# Point mutations in a nanobody designed against an HTH cro/C1-type domain-containing protein

The target was an HTH cro/C1-type domain-containing protein.

Target sequence: MDISEDTFIVNLGIHVRQIREKKGLSQQDLADDCGITQNQVGRIERAEINTTVKTLVRIANALDVEPKELLDFPLK

Starting nanobody, numbered sequentially along the chain: QVQLQESGGGLVQPGGSLRLSCAASGFTIDDRVMGWVRQAPGEGREWVSAIFLLAGITYYADSVKGRFTIARDNVKNTLYLLMDSLKSDDTAVYYCARNLYFFVDNPGEVDYWGQGTQVTVSS

All structures and binding outcomes below were computed, and none was confirmed by experiment.

## Trial 1: Phe52Ile

Phe52, in the binder's CDR2, rested against Val10, Ile14 and Arg46 on the target's helices. Replacing it with isoleucine was predicted to impair binding, and the starting design remained the current lead. The variant could not be placed reliably on the target. The smaller, branched side chain probably could not cover the surface spanned by the ring.

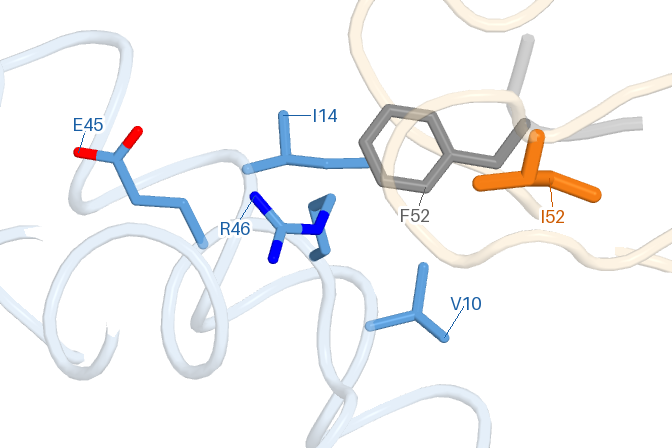
Phe52Ile, with the old side chain in gray, the new one in orange, and target residues Val10, Ile14, Glu45 and Arg46 in blue. Only one of the repeated predictions is pictured each time, with dashes for its possible hydrogen bonds; a bond that most other predictions lack is treated as absent in the text.

## Trial 2: Phe52Tyr

Phe52Tyr added a hydroxyl to the ring that lay on target Val10, Ile14 and Arg46. The calculation favored this variant, which became the current lead. Tyr52 kept the contacts with Val10 and Ile14, though not with Arg46. The contacts did not explain the gain, although a hydroxyl may suit the polar rim of this hydrophobic patch.

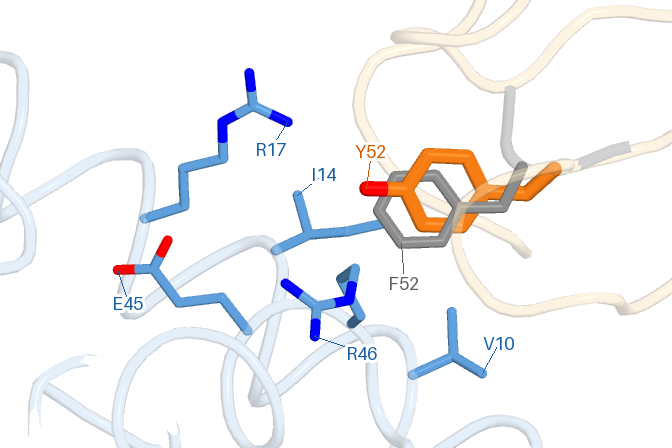
Phe52Tyr beside target Val10, Ile14, Arg17, Glu45 and Arg46.

## Trial 3: Tyr101Lys

Tyr101 in CDR3 touched target Asn11, Ile14, His15, Phe73 and Pro74 and formed a hydrogen bond with His15. Substituting lysine produced a large predicted loss, and the mutation was dropped. No dependable binding geometry emerged. A flexible, charged chain was probably a poor substitute for a flat ring lying between a target helix and loop.

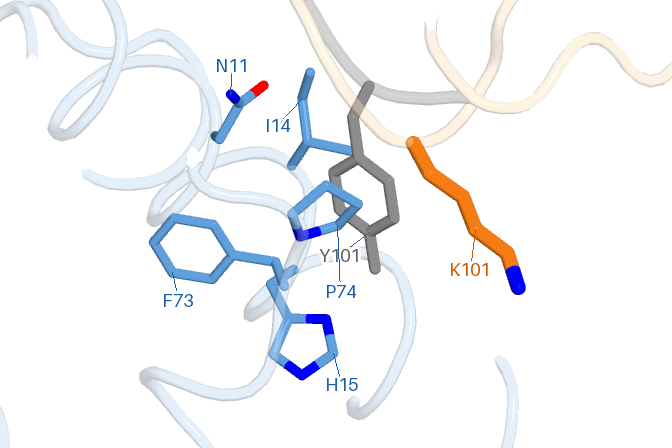
Tyr101Lys superimposed on the current lead's pose, with target Asn11, Ile14, His15, Phe73 and Pro74.

## Trial 4: Phe102Arg

Arginine replaced Phe102, a CDR3 residue that lay against target Val10 and hydrogen-bonded through its backbone to target Asn11. The variant was expected to be a much weaker binder and was set aside. Its position on the target was uncertain. The likely cost was trading a nonpolar ring for a charged group next to valine.

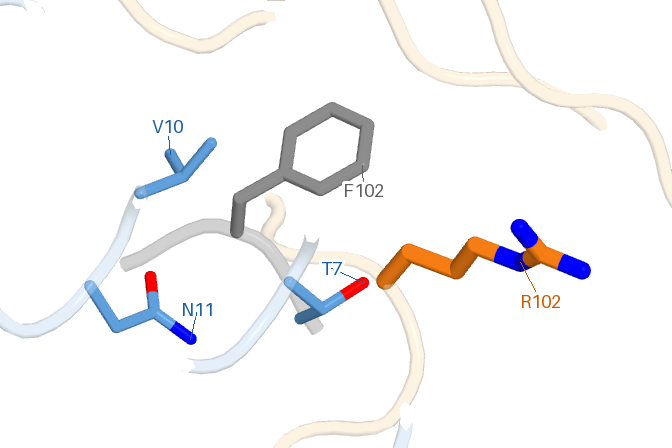
Phe102Arg overlaid on the current lead's pose, with target Thr7, Val10 and Asn11.

## Trial 5: Ile57Asp

Ile57 in CDR2, which also touched target Val10, was changed to aspartate. The calculation strongly disfavored the mutation, so the current lead stood. No reliable complex was obtained. A carboxylate beside Val10 would probably lose part of its water shell without gaining a compensating partner.

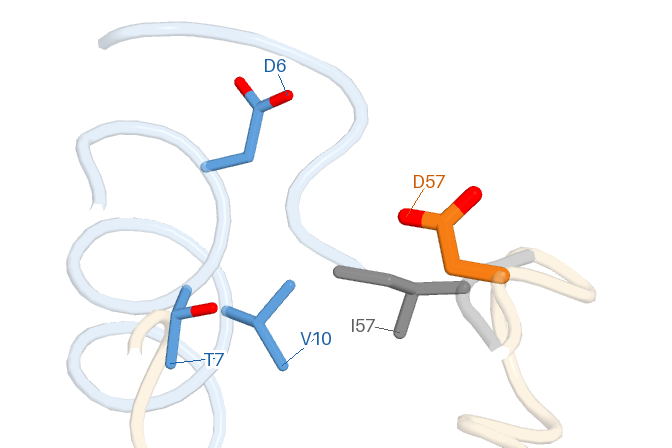
Ile57Asp placed on the current lead's pose, with target Asp6, Thr7 and Val10.

## Trial 6: Ala55Val

Ala55Val enlarged a small CDR2 side chain that contacted target Arg46. Predicted binding was essentially unchanged, and alanine was retained. Val55 met the same arginine and nothing else, suggesting that there was room for the extra methyl groups but little for them to gain.

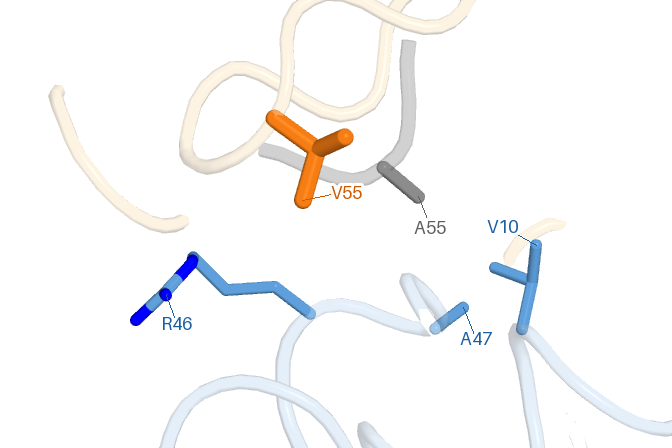
Ala55Val with target Val10, Arg46 and Ala47.

## Trial 7: Leu100Lys

Leu100 in CDR3 leaned on target Gln18. A lysine here was computed to be unfavorable and was not kept. The modelled complex was too uncertain for new contacts to be assigned. Leucine's compact, uncharged side chain may have fitted the helix surface better or helped to shape CDR3.

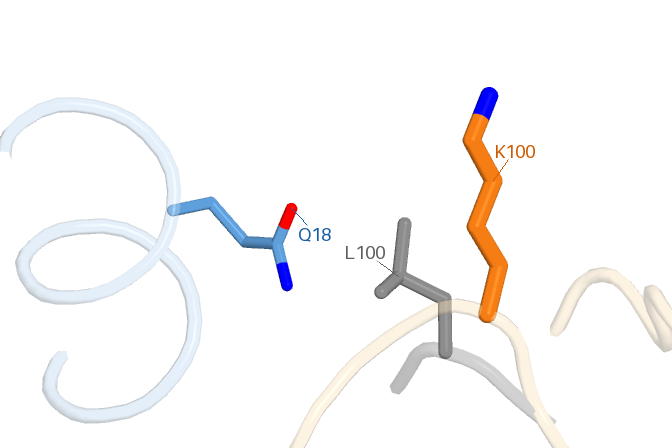
Leu100Lys superimposed on the current lead's pose, with target Gln18.

## Trial 8: Ile57Asn

Ile57Asn put a neutral amide where the binder's isoleucine met target Val10. The result was a predicted loss, and isoleucine stayed. Asn57 still reached Val10, and the penalty was smaller than with aspartate. Together, the two variants suggested that this position preferred a nonpolar side chain and tolerated a negative charge less well than a neutral polar group.

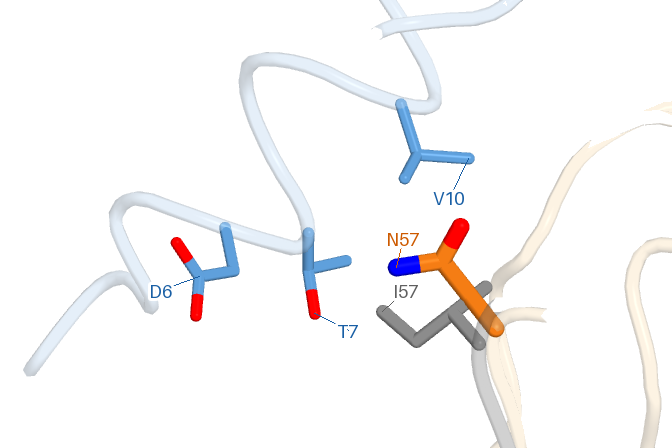
Ile57Asn near target Asp6, Thr7 and Val10.

## Trial 9: Phe102Gln

Binder Phe102, with its contact to target Val10 and backbone hydrogen bond to Asn11, was changed to glutamine. This was predicted to impair binding severely and was rejected. As with arginine, no well-defined binding mode was found. Since glutamine is neutral, the shared problem was more likely the loss of the hydrophobic ring than charge alone.

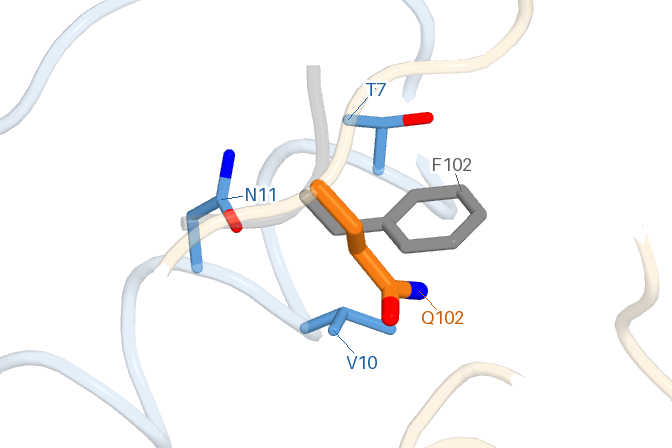
Phe102Gln with target Thr7, Val10 and Asn11.

## Trial 10: Glu109Tyr

Tyrosine replaced Glu109, a CDR3 residue with no consistent target contact. The variant was expected to be a stronger binder and became the current lead. Tyr109 settled against target Pro74. Nearby, binder Leu100 exchanged its packing against target Gln18 for a backbone hydrogen bond, and binder Tyr101 gained a hydrogen bond to the same glutamine. Aromatic rings pair well with proline, so the benefit may have come from that contact, from the new hydrogen bonds, or from both.

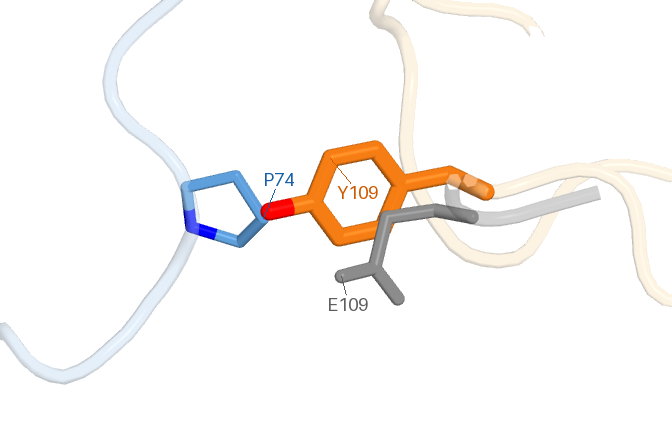
Glu109Tyr beside target Pro74.

## Trial 11: Tyr52Met

In the current lead, binder Tyr52 covered target Val10 and Ile14 and also formed a hydrogen bond to the backbone of target Glu45. Methionine at this position was strongly disfavored by the calculation and was discarded. The variant had no trustworthy placement. Like isoleucine, methionine is hydrophobic but lacks both ring and hydroxyl, which suggested that hydrophobicity alone was insufficient here.

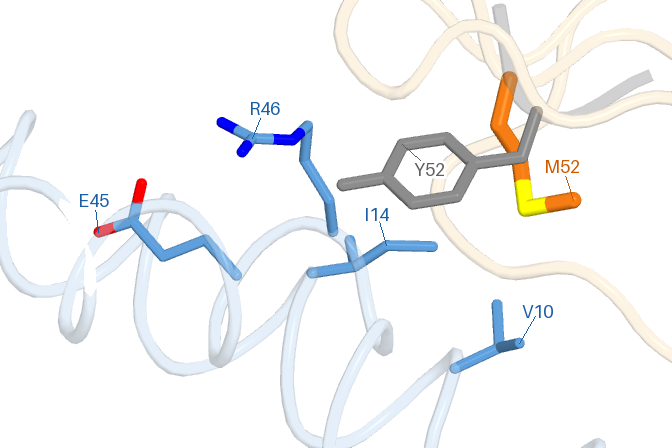
Tyr52Met with target Val10, Ile14, Glu45 and Arg46.

## Trial 12: Pro107Thr

Pro107 in CDR3 made no persistent contact with the target. Changing it to threonine gave a predicted gain, and the mutation joined Phe52Tyr and Glu109Tyr in the current lead. Thr107 likewise made no lasting contact, while binder Phe103 lost its contacts with target Thr7, Asn11 and Leu75. These changes did not account for the gain. Removing proline's backbone constraint may have let the loop adopt a more comfortable shape.

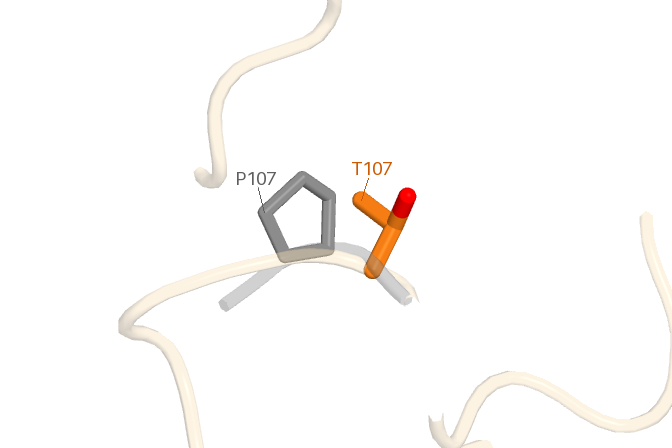
Pro107Thr, with no target residue close enough to be drawn.

## Trial 13: Arg32Tyr

Arg32 in CDR1, which had no stable contact with the target, was replaced by tyrosine. The mutation was computed to be unfavorable and was not carried forward. Tyr32 did not engage the target either. Binder Ala55 and Ile57 picked up contacts with target Val10 that were absent from the current lead, but binder Asp31 lost its packing and salt bridge with target Arg17 and no longer lay near target Glu21. Arg32 may therefore have acted indirectly, by positioning its neighbor for the salt bridge.

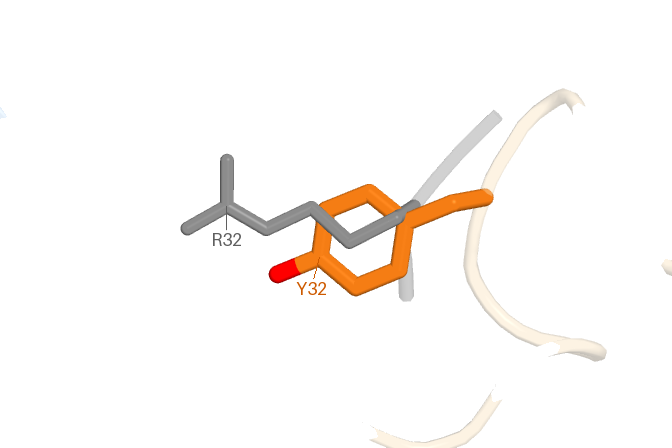
Arg32Tyr, with no target residue near enough to appear.

## Trial 14: Tyr101Phe

Tyr101Phe removed only the hydroxyl from a binder residue that now touched target Asn11, Ile14, His15, Gln18, Phe73 and Pro74 and hydrogen-bonded to His15 and Gln18. A large predicted loss followed, and tyrosine was kept. Phe101 preserved all the packing except that with Gln18, and binder Ile57 gained a contact with target Val10, but both hydrogen bonds disappeared. Because the ring kept most of its neighbors, the hydroxyl's polar interactions were the most likely source of the difference.

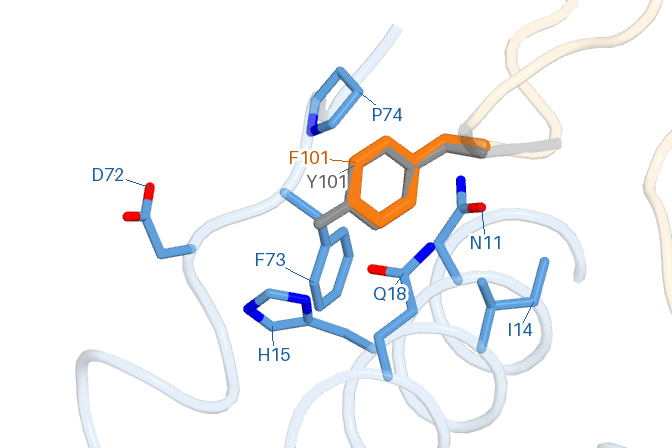
Tyr101Phe among target Asn11, Ile14, His15, Gln18, Asp72, Phe73 and Pro74.

## Trial 15: Leu54Val

Leu54 in CDR2, which lay against target Arg17, Glu45 and Arg46, was shortened to valine. The variant was expected to be a weaker binder and did not replace the current lead. Val54 only grazed Arg46. Binder Tyr52 also lost its hydrogen bond to the Glu45 backbone, and binder Asp31 no longer packed against Arg17 or sat near target Glu21. Leucine's extra reach probably let it meet the nonpolar stems of these charged side chains and steady the neighboring contacts.

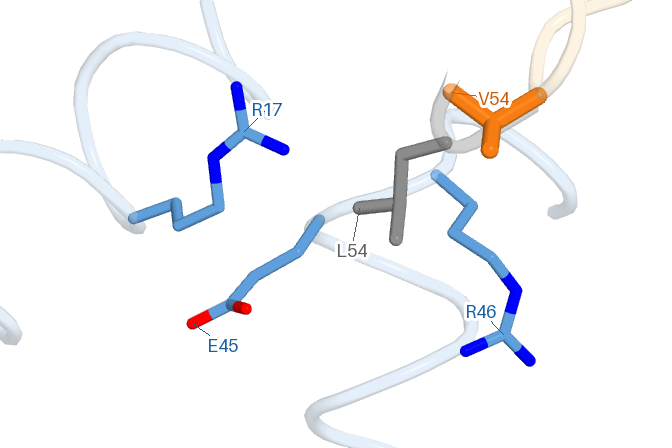
Leu54Val with target Arg17, Glu45 and Arg46.

## Trial 16: Asp31Tyr

Asp31 in CDR1 packed against target Arg17 and formed a salt bridge with it, while lying close to the like-charged target Glu21. Tyrosine in its place was predicted to impair binding greatly and was not adopted. Tyr31 still touched Arg17 but could not pair with its charge. The salt bridge apparently outweighed any repulsion from Glu21.

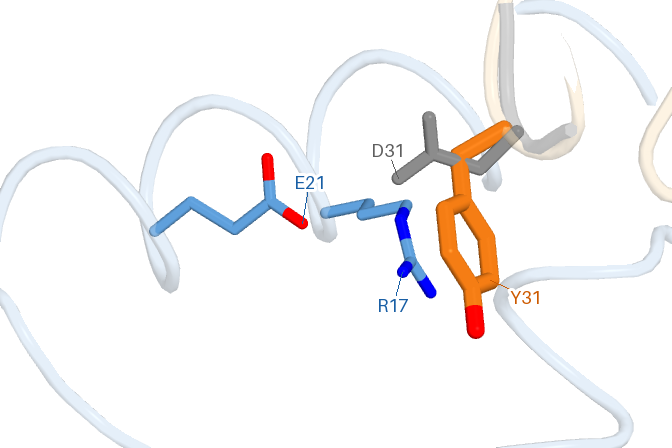
Asp31Tyr beside target Arg17 and Glu21.

## Trial 17: Tyr101Leu

Leucine replaced binder Tyr101, which bridged the target helix around Ile14 and the loop at Phe73 and Pro74 while hydrogen-bonding to His15 and Gln18. The change was computed to be highly unfavorable, leaving the current lead in place. No credible bound arrangement was found. Leucine remained nonpolar, but presumably could replace neither the broad ring nor its hydrogen bonds.

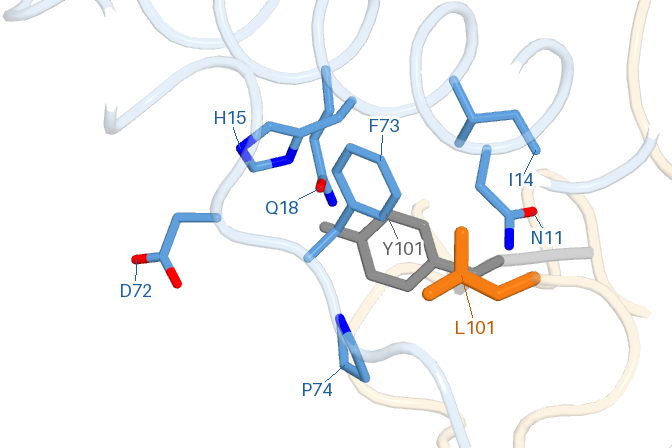
Tyr101Leu with target Asn11, Ile14, His15, Gln18, Asp72, Phe73 and Pro74.

## Trial 18: Phe102Asn

Phe102Asn introduced a short amide at the binder position that covered target Val10 and made a backbone hydrogen bond to Asn11. The variant was expected to be a far weaker binder and was dropped. Its orientation on the target was unresolved. Arginine, glutamine and asparagine could all form the backbone bond in principle, so the ring was probably needed to hold this stretch of CDR3 against the helix.

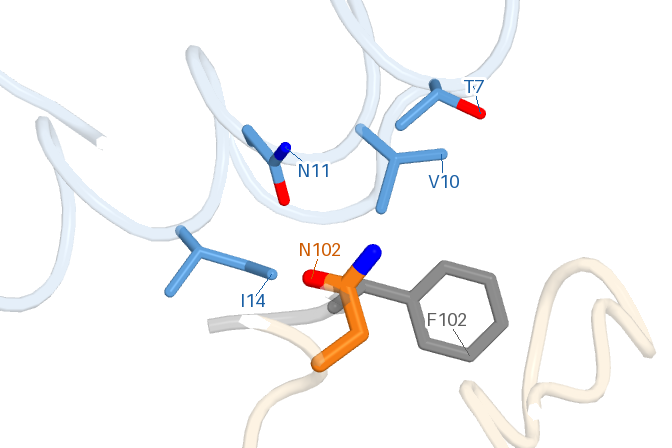
Phe102Asn near target Thr7, Val10, Asn11 and Ile14.

## Trial 19: Tyr101Val

Tyr101Val placed a small, branched side chain where the binder's tyrosine touched target Asn11, Ile14, Phe73 and Pro74 and hydrogen-bonded to His15 and Gln18. The calculation heavily disfavored it, and the current lead was unchanged. The variant could not be positioned with confidence. Valine probably lacked the reach to fill the site and, like every other replacement tried here, had no hydroxyl.

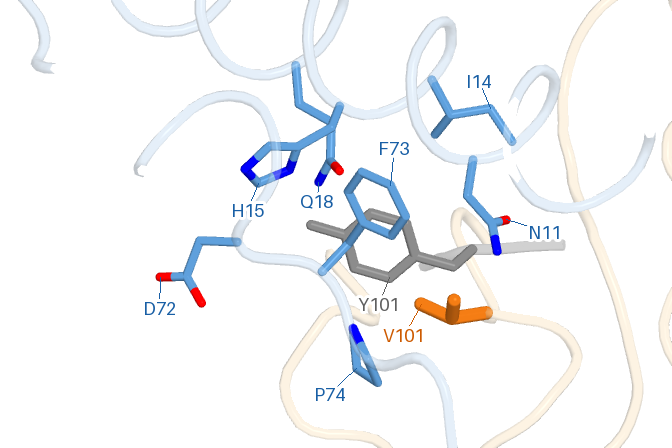
Tyr101Val among target Asn11, Ile14, His15, Gln18, Asp72, Phe73 and Pro74.

## The final design

The best design was Phe52Tyr + Pro107Thr + Glu109Tyr. It was expected to be a much stronger binder than the starting nanobody, and its interface was predicted with confidence.

Final sequence: QVQLQESGGGLVQPGGSLRLSCAASGFTIDDRVMGWVRQAPGEGREWVSAIYLLAGITYYADSVKGRFTIARDNVKNTLYLLMDSLKSDDTAVYYCARNLYFFVDNTGYVDYWGQGTQVTVSS

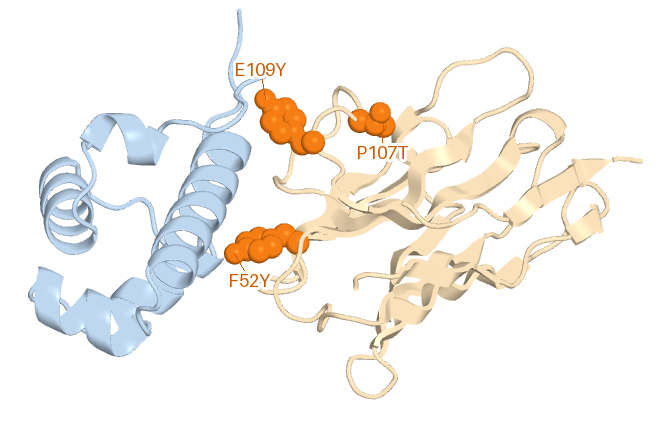
The whole final complex, with the target in pale blue, the binder in pale orange, and the side chains that differ from the start as orange spheres.

## What the predictions favored against this target

The predictions favored aromatic binder residues along the target helix bearing Val10 and Ile14. Position 101 called for tyrosine, whose ring reached target Phe73 and Pro74 and whose hydrogen bonds engaged His15 and Gln18. Position 52 did best with tyrosine, followed by phenylalanine. At position 102, phenylalanine over target Val10 was strongly preferred to the polar and charged alternatives tried.

Around this core, the calculation favored binder Asp31 paired with target Arg17, leucine at positions 54 and 100, nonpolar isoleucine at 57, and Tyr109 against target Pro74. Position 55 accepted either alanine or valine. Binder Arg32 and Thr107 were preferred without consistently touching the target, possibly through their effects on loop shape.

The changes to avoid, according to the predictions, were removing a ring at binder positions 52, 101 or 102, shortening Leu54, placing lysine at 100, and putting polar or charged side chains at 57 or 102 near target Val10. Giving up the Tyr101 hydroxyl or the Asp31 salt bridge also came with a large predicted loss, even when most of the packing remained.